# Fitting an antibody Fv to a DUF1380 domain-containing protein

An isoleucine ends the chain of the target, a DUF1380 domain-containing protein from Enterobacteriaceae. It offers a hydrophobic handhold beside a mostly helical surface of mixed charged and nonpolar side chains. The binder is an antibody Fv. Every complex here is a computed model, and every outcome is a prediction rather than a measurement.

Target: MYATAKEIIAKLQKMTPDEKVLVRVWYKSDVQELAVDRNMPQVSASEAELTLALIDRTHDGDIGINWDVVQSGIETVRSGQI

Starting design: VH: QVQLQQSGPRLVRPSQTLSLTCAISGDSITSSRVILSWIRQSPSRGLEWLGRTLPYYPGLNDYAVSVKSRITVNPDTSRNQFTLQLNSVTPEDTALYYCARGKTLSPDKVIWGQGTLVTVSS VL: QSALTQPASVSGSPGQSITISCTGTSSDIGEGGYVSWYQQHPDKAPKVLLYEVSKRASGVSSRFSGSKSGNTASLTISGLQAEDQADYHCSSVFPKEPVVFGGGTKLTVL

Modelled complex:
Amino acid sequence: MYATAKEIIAKLQKMTPDEKVLVRVWYKSDVQELAVDRNMPQVSASEAELTLALIDRTHDGDIGINWDVVQSGIETVRSGQI
Amino acid sequence: QVQLQQSGPRLVRPSQTLSLTCAISGDSITSSRVILSWIRQSPSRGLEWLGRTLPYYPGLNDYAVSVKSRITVNPDTSRNQFTLQLNSVTPEDTALYYCARGKTLSPDKVIWGQGTLVTVSS
Amino acid sequence: QSALTQPASVSGSPGQSITISCTGTSSDIGEGGYVSWYQQHPDKAPKVLLYEVSKRASGVSSRFSGSKSGNTASLTISGLQAEDQADYHCSSVFPKEPVVFGGGTKLTVL
């Protein structure tokens, strides 16, 4: 789910209060930090947002979200518009 | 030189599946970072991006919200081509359909097919 | 109804400069600076002129320039020539809509 903290809170509030969930959160700063760690050109906040949105709508549940997926997401966003 | 040649029917009945083919010469669709796209154009809505596949790297499909429930873009590496399938068509799907091929490192070097005018009517 | 609004038509005389606008409806135009401009002559596929707001595609004349301010991108054609008569399309990317085109602008050279 790619959303604002407010939207995520609203969605969690609709759950049964004692239901346990596993939540992993990926921040725009995680995308930016990966670019530094892998010597990629610096990722702007806007590029990080596009990367997280792309991953959310295209990612395969059988693979999961990992640092290689984040890297390929950055590269896909940078491929241009079409 | 890379060239794209489109083929497919020009008339499709409502509720049927629209299927178009785009054959590529001069480069392989299995090349790293290739992007295979479909775009359509109509007088009432102008250009509309429908979707893309990046089949070799990173292995994803990305579809426009308006058609996401009905569209599939499939690569065919053995024939060096890719297809558009659009299910449950209506007259609003009448348009000039273009295929396009790009690469992630060359956003200015996108090659378009010649276009295929598809009419959806009874 | 595109999320990007362009004027339906613009016109100019040879040698003049014209500007075509591309405006988002409810958010910033082009996340991360991914605004592109395409030229389309009659009966031909579109062809990229500019990408990343202001970068010219290979072989594109310096008469074509691009800029962005707030929610509006602009294509400027200086030294207008007869062969510039064509349709012009902007595009951008959005988190919810991965690629969006404007409605297109018909440029007439008088």

Numbering is sequential along each chain and follows no antibody scheme. Binder residues are labelled heavy or light, and all others belong to the target.

At the start, that terminal Ile82 lies against heavy Trp49, Val110 and Trp112 and light Val99. Salt bridges join heavy Arg33 to target Glu75 and heavy Asp62 to target Arg57. The starting design is the first running best, and each trial is made from the running best of the moment.

## Trial 1: heavy Pro58Trp and Pro107Asn, light Glu52Thr and Pro98Glu

This variant ranks far lower than the start and is dropped. Beforehand, heavy Pro58 in CDR-H2 rests on target Ser72 and light Pro98 in CDR-L3 on target Arg57, while the other two positions only graze the surface. The variant cannot be placed reliably, so no new contacts explain the fall.

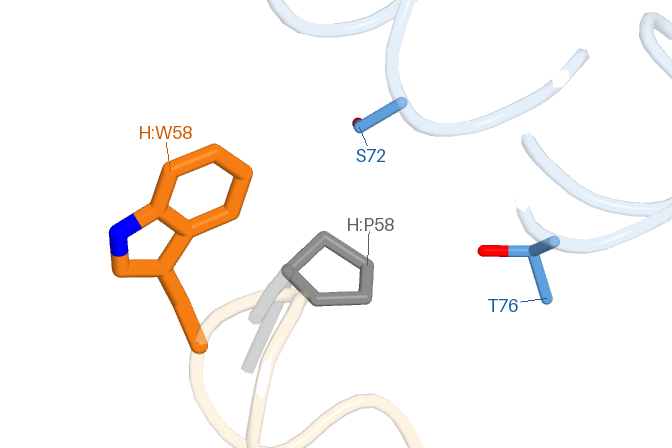
Heavy Pro58Trp is overlaid on the earlier pose near target Ser72 and Thr76, with the old side chain gray, the new one orange and target residues blue. Each close-up shows one of several predicted models, with close polar atoms joined by dashes; only those that persist from model to model count as bonds in the text.

## Trial 2: heavy Thr104Pro, light Tyr34Phe, Pro95Ile and Val99Ile

The ranking is essentially unchanged, and the start remains the running best. In CDR-L1, light Phe34 keeps the ring's contacts but lacks the hydroxyl that bonds to target Glu47. Light Ile95 reaches target Ala53 but loses a backbone hydrogen bond to Arg57, light Ile99 keeps the same partners, and heavy Pro104 loosens from target Ser79. Gains and losses may cancel.

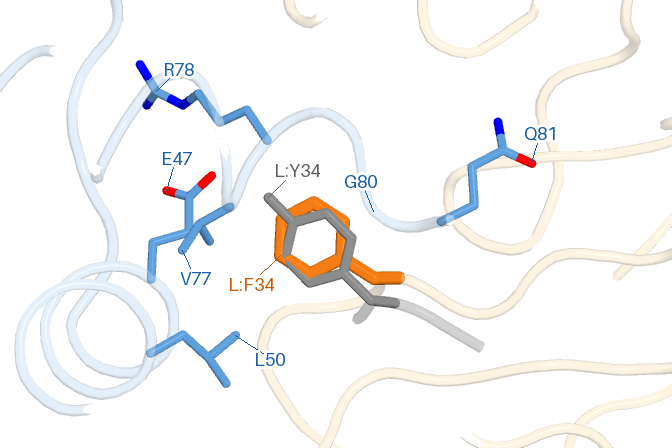
Light Tyr34Phe is shown with target Glu47, Leu50, Val77 and Arg78.

## Trial 3: heavy Tyr57Arg, light Ser91Tyr, Phe94Gly and Val99Asn

Together these rank far lower and are not kept. They remove heavy Tyr57, which hydrogen-bonds to target Glu75, and put a polar amide where light Val99 meets target Gln81 and Ile82. With no dependable model of the new complex, the cause stays open.

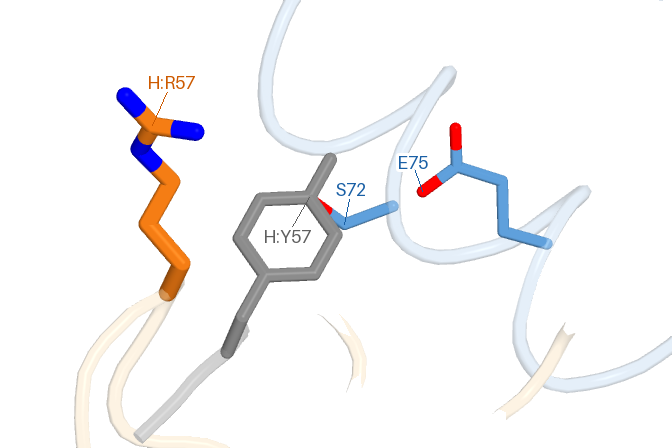
Heavy Tyr57Arg appears beside target Ser72 and Glu75.

## Trial 4: heavy Arg52Gly, Tyr57Leu and Pro58Leu, light Tyr34Pro

This combination ranks far higher and becomes the running best, carrying all four substitutions forward. The pose shifts. In CDR-H2, heavy Gly52 removes a positive charge close to target Arg57. Heavy Leu57 gives up the bond to target Glu75 and lies along Asp68, Val69 and Ser72. Heavy Leu58 extends the proline's contact with target Ser72 to Gly73 and Thr76, and its backbone hydrogen-bonds to target Thr58.

Light Pro34 keeps target Val77 and Arg78 but releases Glu47 and Leu50. Target Ile82 gains heavy Ile35 as a partner and loses heavy Ser37 and Trp112. Less repulsion and a closer CDR-H2 fit are plausible causes, though this trial isolates neither.

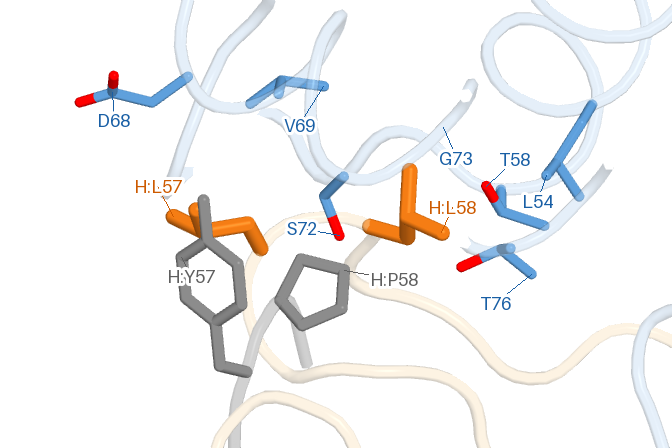
Heavy Pro58Leu and Tyr57Leu are shown near target Thr58, Asp68, Val69, Ser72, Gly73 and Thr76, with the old binder overlaid on the new pose.

## Trial 5: heavy Leu58Pro

Restoring the proline alone ranks far lower, so heavy Leu58 stays. The contacts with target Ser72, Gly73 and Thr76 disappear, as does the bond to Thr58, leaving only a brush with Ile63. Proline has less reach than leucine, lacks a backbone NH and constrains the loop, any of which could account for the drop.

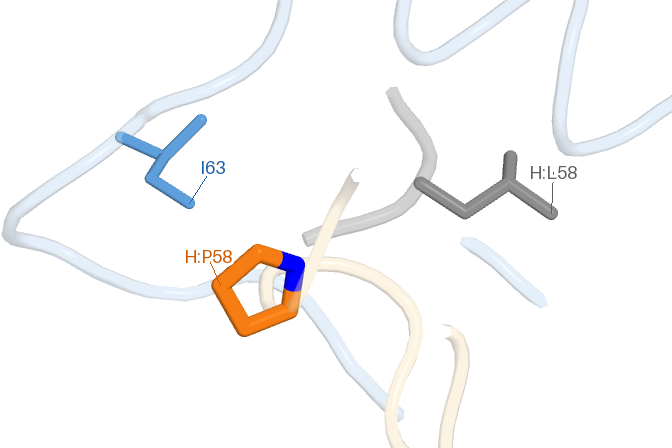
Heavy Leu58Pro is drawn near target Ile63, with the old binder overlaid on the new pose.

## Trial 6: heavy Leu57Asn, Leu58Pro and Leu105Ile, light Val99Ile

The variant ranks far lower and is discarded. It removes both CDR-H2 leucines that cover the target helix around Ser72, and it alters the side chains meeting Glu75, Gln81 and Ile82. No trustworthy pose emerges. Given trial 5, heavy Leu58Pro may be enough to explain the result.

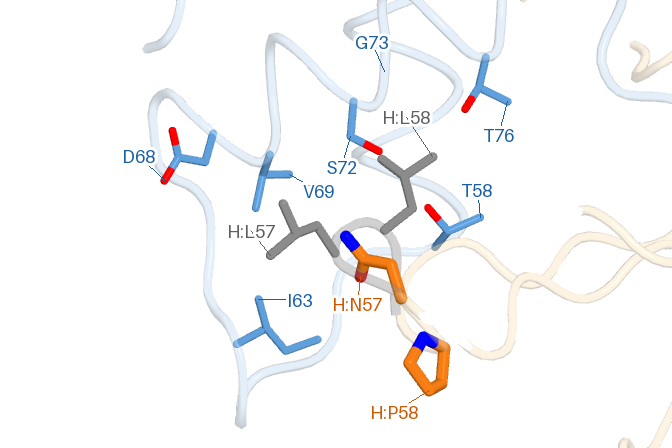
Heavy Leu58Pro and Leu57Asn are overlaid on the earlier pose near target Thr58, Asp68, Val69 and Ser72.

## Trial 7: heavy Ile35Arg and Gly59Ser, light Gly32Leu and Pro98Glu

This set also ranks far lower, leaving the running best intact. Heavy Ile35 in CDR-H1 normally sits against target Gln81 and Ile82, where a long, charged arginine may fit poorly. Light Pro98 leans on target Arg57, and both glycines make only faint contact. The variant's placement is too uncertain to assign a cause.

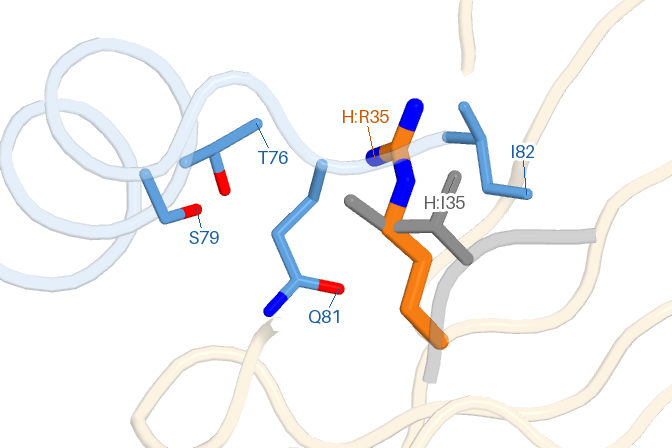
Heavy Ile35Arg is shown with target Thr76, Ser79, Gln81 and Ile82.

## Trial 8: heavy Leu58Pro, Ser106Arg and Asp108Ser, light Val93Ile

These substitutions rank far lower, and none is retained. In the running best, heavy Ser106 and Asp108 in CDR-H3 make no lasting contact, while light Val93 meets target Leu50 and Gly80. The new complex cannot be modelled with confidence, but heavy Leu58Pro is again the leading suspect.

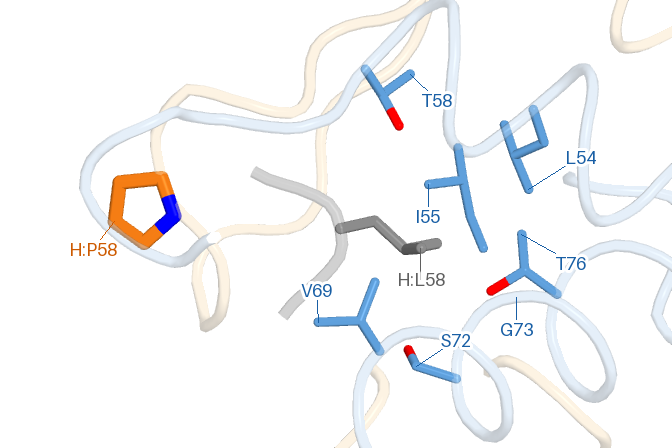
Heavy Leu58Pro is overlaid on the earlier pose among target Thr58, Ser72, Gly73 and Thr76.

## Trial 9: heavy Tyr56Leu, Leu57Val and Thr104Asn, light Pro34Ile

The result ranks lower, and the running best holds. Heavy Leu56 loses the tyrosine's contact with target Ile63, and the shorter heavy Val57 no longer reaches target Ser72. Heavy Asn104 hydrogen-bonds to target Thr76 but leaves Ser79, while light Ile34 adds contact with target Glu47. The thinner CDR-H2 coverage may outweigh these gains.

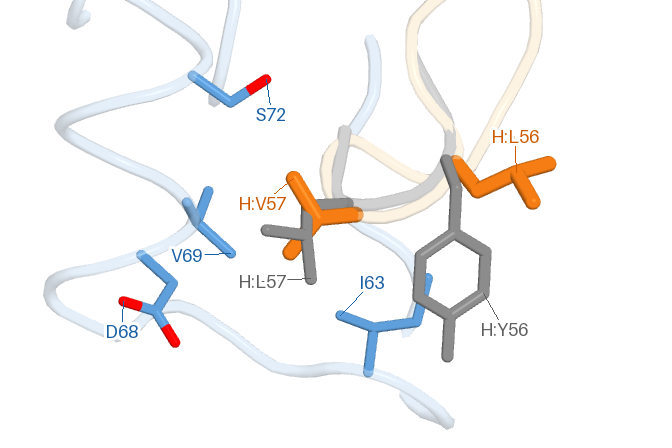
Heavy Leu57Val and Tyr56Leu appear with target Ile63, Asp68, Val69 and Ser72.

## Trial 10: light Pro95Val

Light Pro95Val ranks higher and is carried into the new running best. This CDR-L3 position keeps its contact with target Glu49 and its backbone hydrogen bond to Arg57, while exchanging Leu50 for Ala53. A small branched side chain probably suits the space that alanine leaves on the helix, and freedom from the proline ring may also help.

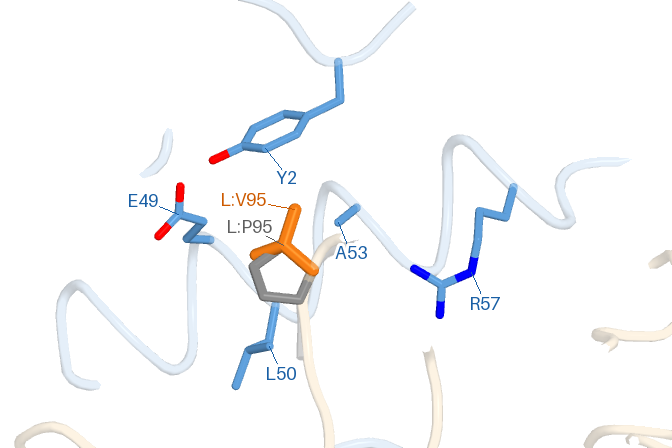
Light Pro95Val is shown with target Tyr2, Glu49, Leu50, Ala53 and Arg57.

## Trial 11: heavy Asn61Val and Pro107Tyr, light Gly32Asn and Val95Leu

Against the updated running best, this variant ranks far lower and is dropped. Light Leu95 trades target Ala53 back for Leu50, heavy Tyr107 loses target Ser79, and light Asn32 finds no stable partner. Heavy position 61 still only skims target Thr58, but neighboring heavy Leu60 loses both its packing and its backbone-to-backbone hydrogen bond there. Several of these losses may contribute.

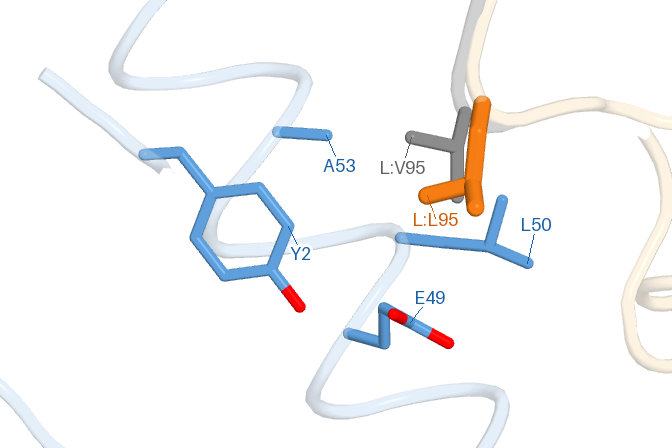
Light Val95Leu is drawn beside target Tyr2, Glu49, Leu50 and Ala53.

## Trial 12: light Pro34Trp

Tryptophan here ranks far lower, so light Pro34 remains. The new residue hydrogen-bonds to target Glu47 and keeps Arg78, but loses Val77. Elsewhere, light Val93 parts from target Leu50, light Val95 leaves target Ala53, and heavy Asp62 loses its packing against target Arg57. The bulky ring seems to disturb more of the interface than its new bond repays.

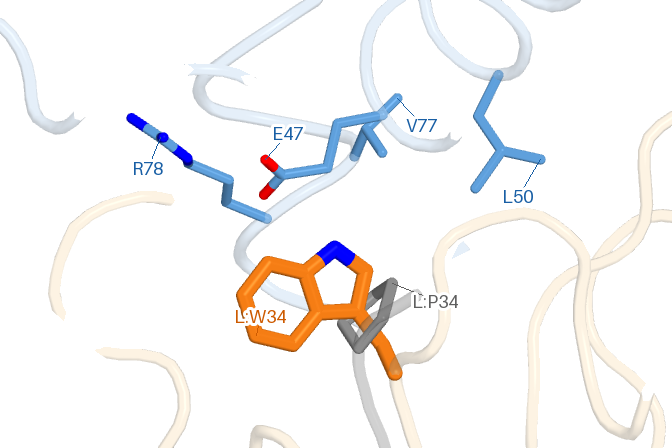
Light Pro34Trp appears with target Glu47, Leu50, Val77 and Arg78.

## Trial 13: heavy Pro55His, Leu57Met, Leu58His and Leu105His

These four rank far lower and are set aside. Heavy His58 moves to target Ile63, abandoning the helix and the Thr58 bond. Heavy Met57 makes only glancing contact, heavy His55 has no steady partner, and heavy His105 still meets target Glu75. Heavy Leu60 also loses its backbone bond, which suggests that CDR-H2 as a whole is unseated.

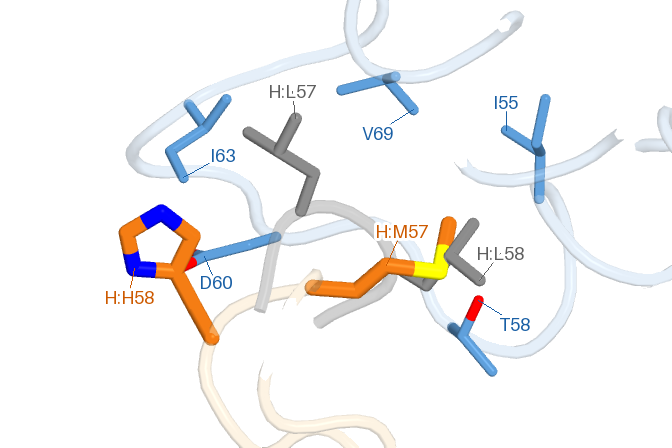
Heavy Leu58His and Leu57Met are shown near target Ile55, Thr58, Ile63 and Val69, with the old binder overlaid on the new pose.

## Trial 14: heavy Gly52Arg

With the arginine back, the design ranks far lower, and heavy Gly52 is kept. The glycine makes no steady contact, whereas arginine hydrogen-bonds to the backbone of target Gln81, and further bonds form to Ile82. However, its charge again lies near target Arg57, and heavy Ile35, Leu54 and Tyr56 lose contacts. Repulsion, bulk or both apparently cost more than the added hydrogen bonds return.

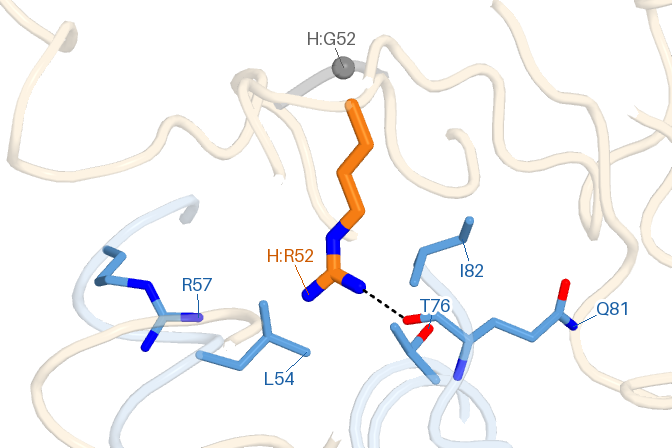
Heavy Gly52Arg is drawn with target Leu54, Arg57, Thr76, Gln81 and Ile82.

## Trial 15: heavy Leu54Ile and Leu58Pro, light Gly32Leu and Val95Ile

This group ranks far lower and is not adopted. Light Ile95 preserves the valine's contacts and adds target Leu50, while light Leu32 engages nothing consistently. Heavy Ile54 and Pro58 retain only slight contact, and heavy Leu57 leaves target Asp68 and Val69. The damage therefore probably lies in CDR-H2.

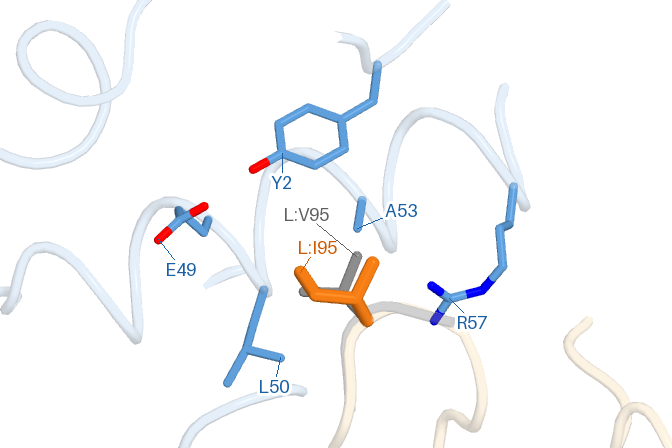
Light Val95Ile is shown beside target Tyr2, Glu49, Leu50, Ala53 and Arg57.

## Trial 16: heavy Leu58Pro

Repeated with light Val95 in place, heavy Leu58Pro again ranks far lower, and the leucine stays. Proline forfeits the helix contacts and the bond to target Thr58, merely grazing Ile63. Heavy Leu54 and Tyr56 lose their contacts too, suggesting that heavy Leu58 helps position the surrounding loop.

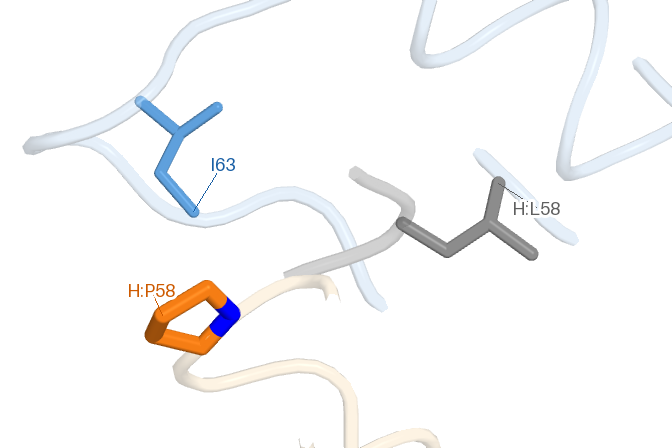
Heavy Leu58Pro appears near target Ile63, with the old binder overlaid on the new pose.

## The final design

The overall best is the design from trial 10, carrying heavy Arg52Gly, Tyr57Leu and Pro58Leu with light Tyr34Pro and Pro95Val. It ranks far higher than the start, and its interface is predicted with moderate confidence.

Final design: VH: QVQLQQSGPRLVRPSQTLSLTCAISGDSITSSRVILSWIRQSPSRGLEWLGGTLPYLLGLNDYAVSVKSRITVNPDTSRNQFTLQLNSVTPEDTALYYCARGKTLSPDKVIWGQGTLVTVSS VL: QSALTQPASVSGSPGQSITISCTGTSSDIGEGGPVSWYQQHPDKAPKVLLYEVSKRASGVSSRFSGSKSGNTASLTISGLQAEDQADYHCSSVFVKEPVVFGGGTKLTVL

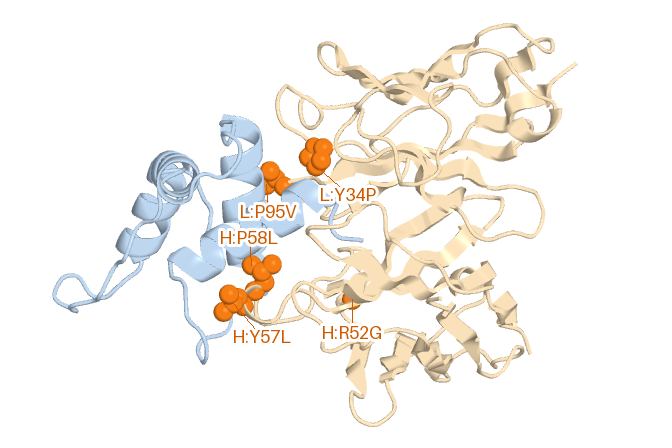
The whole final complex is shown with the target pale blue, the binder pale orange and the side chains that differ from the start as orange spheres.

## What this target wants from a binder

The predictions favor a largely nonpolar CDR-H2 seated between target Thr58 and the helix spanning Asp68 to Thr76. Single substitutions support leucine over proline at heavy 58 and glycine over arginine at heavy 52. Heavy Leu54, Tyr56, Leu57 and Leu60 complete this patch, although none is tested alone.

On the light chain, the models favor compact nonpolar side chains: light Pro34 against target Val77 and Arg78, and light Val95 against target Glu49 and Ala53. The terminal Ile82 sits among heavy Ile35 and Val110 and light Val99 and Phe101. The salt bridges from heavy Arg33 and Asp62 persist, though their value is untested.

The predictions argue against proline at heavy 58, a large positive side chain at heavy 52 near target Arg57, and tryptophan at light 34. The last two add hydrogen bonds yet rank far lower, so a new polar contact appears less valuable here than preserving the surrounding fit.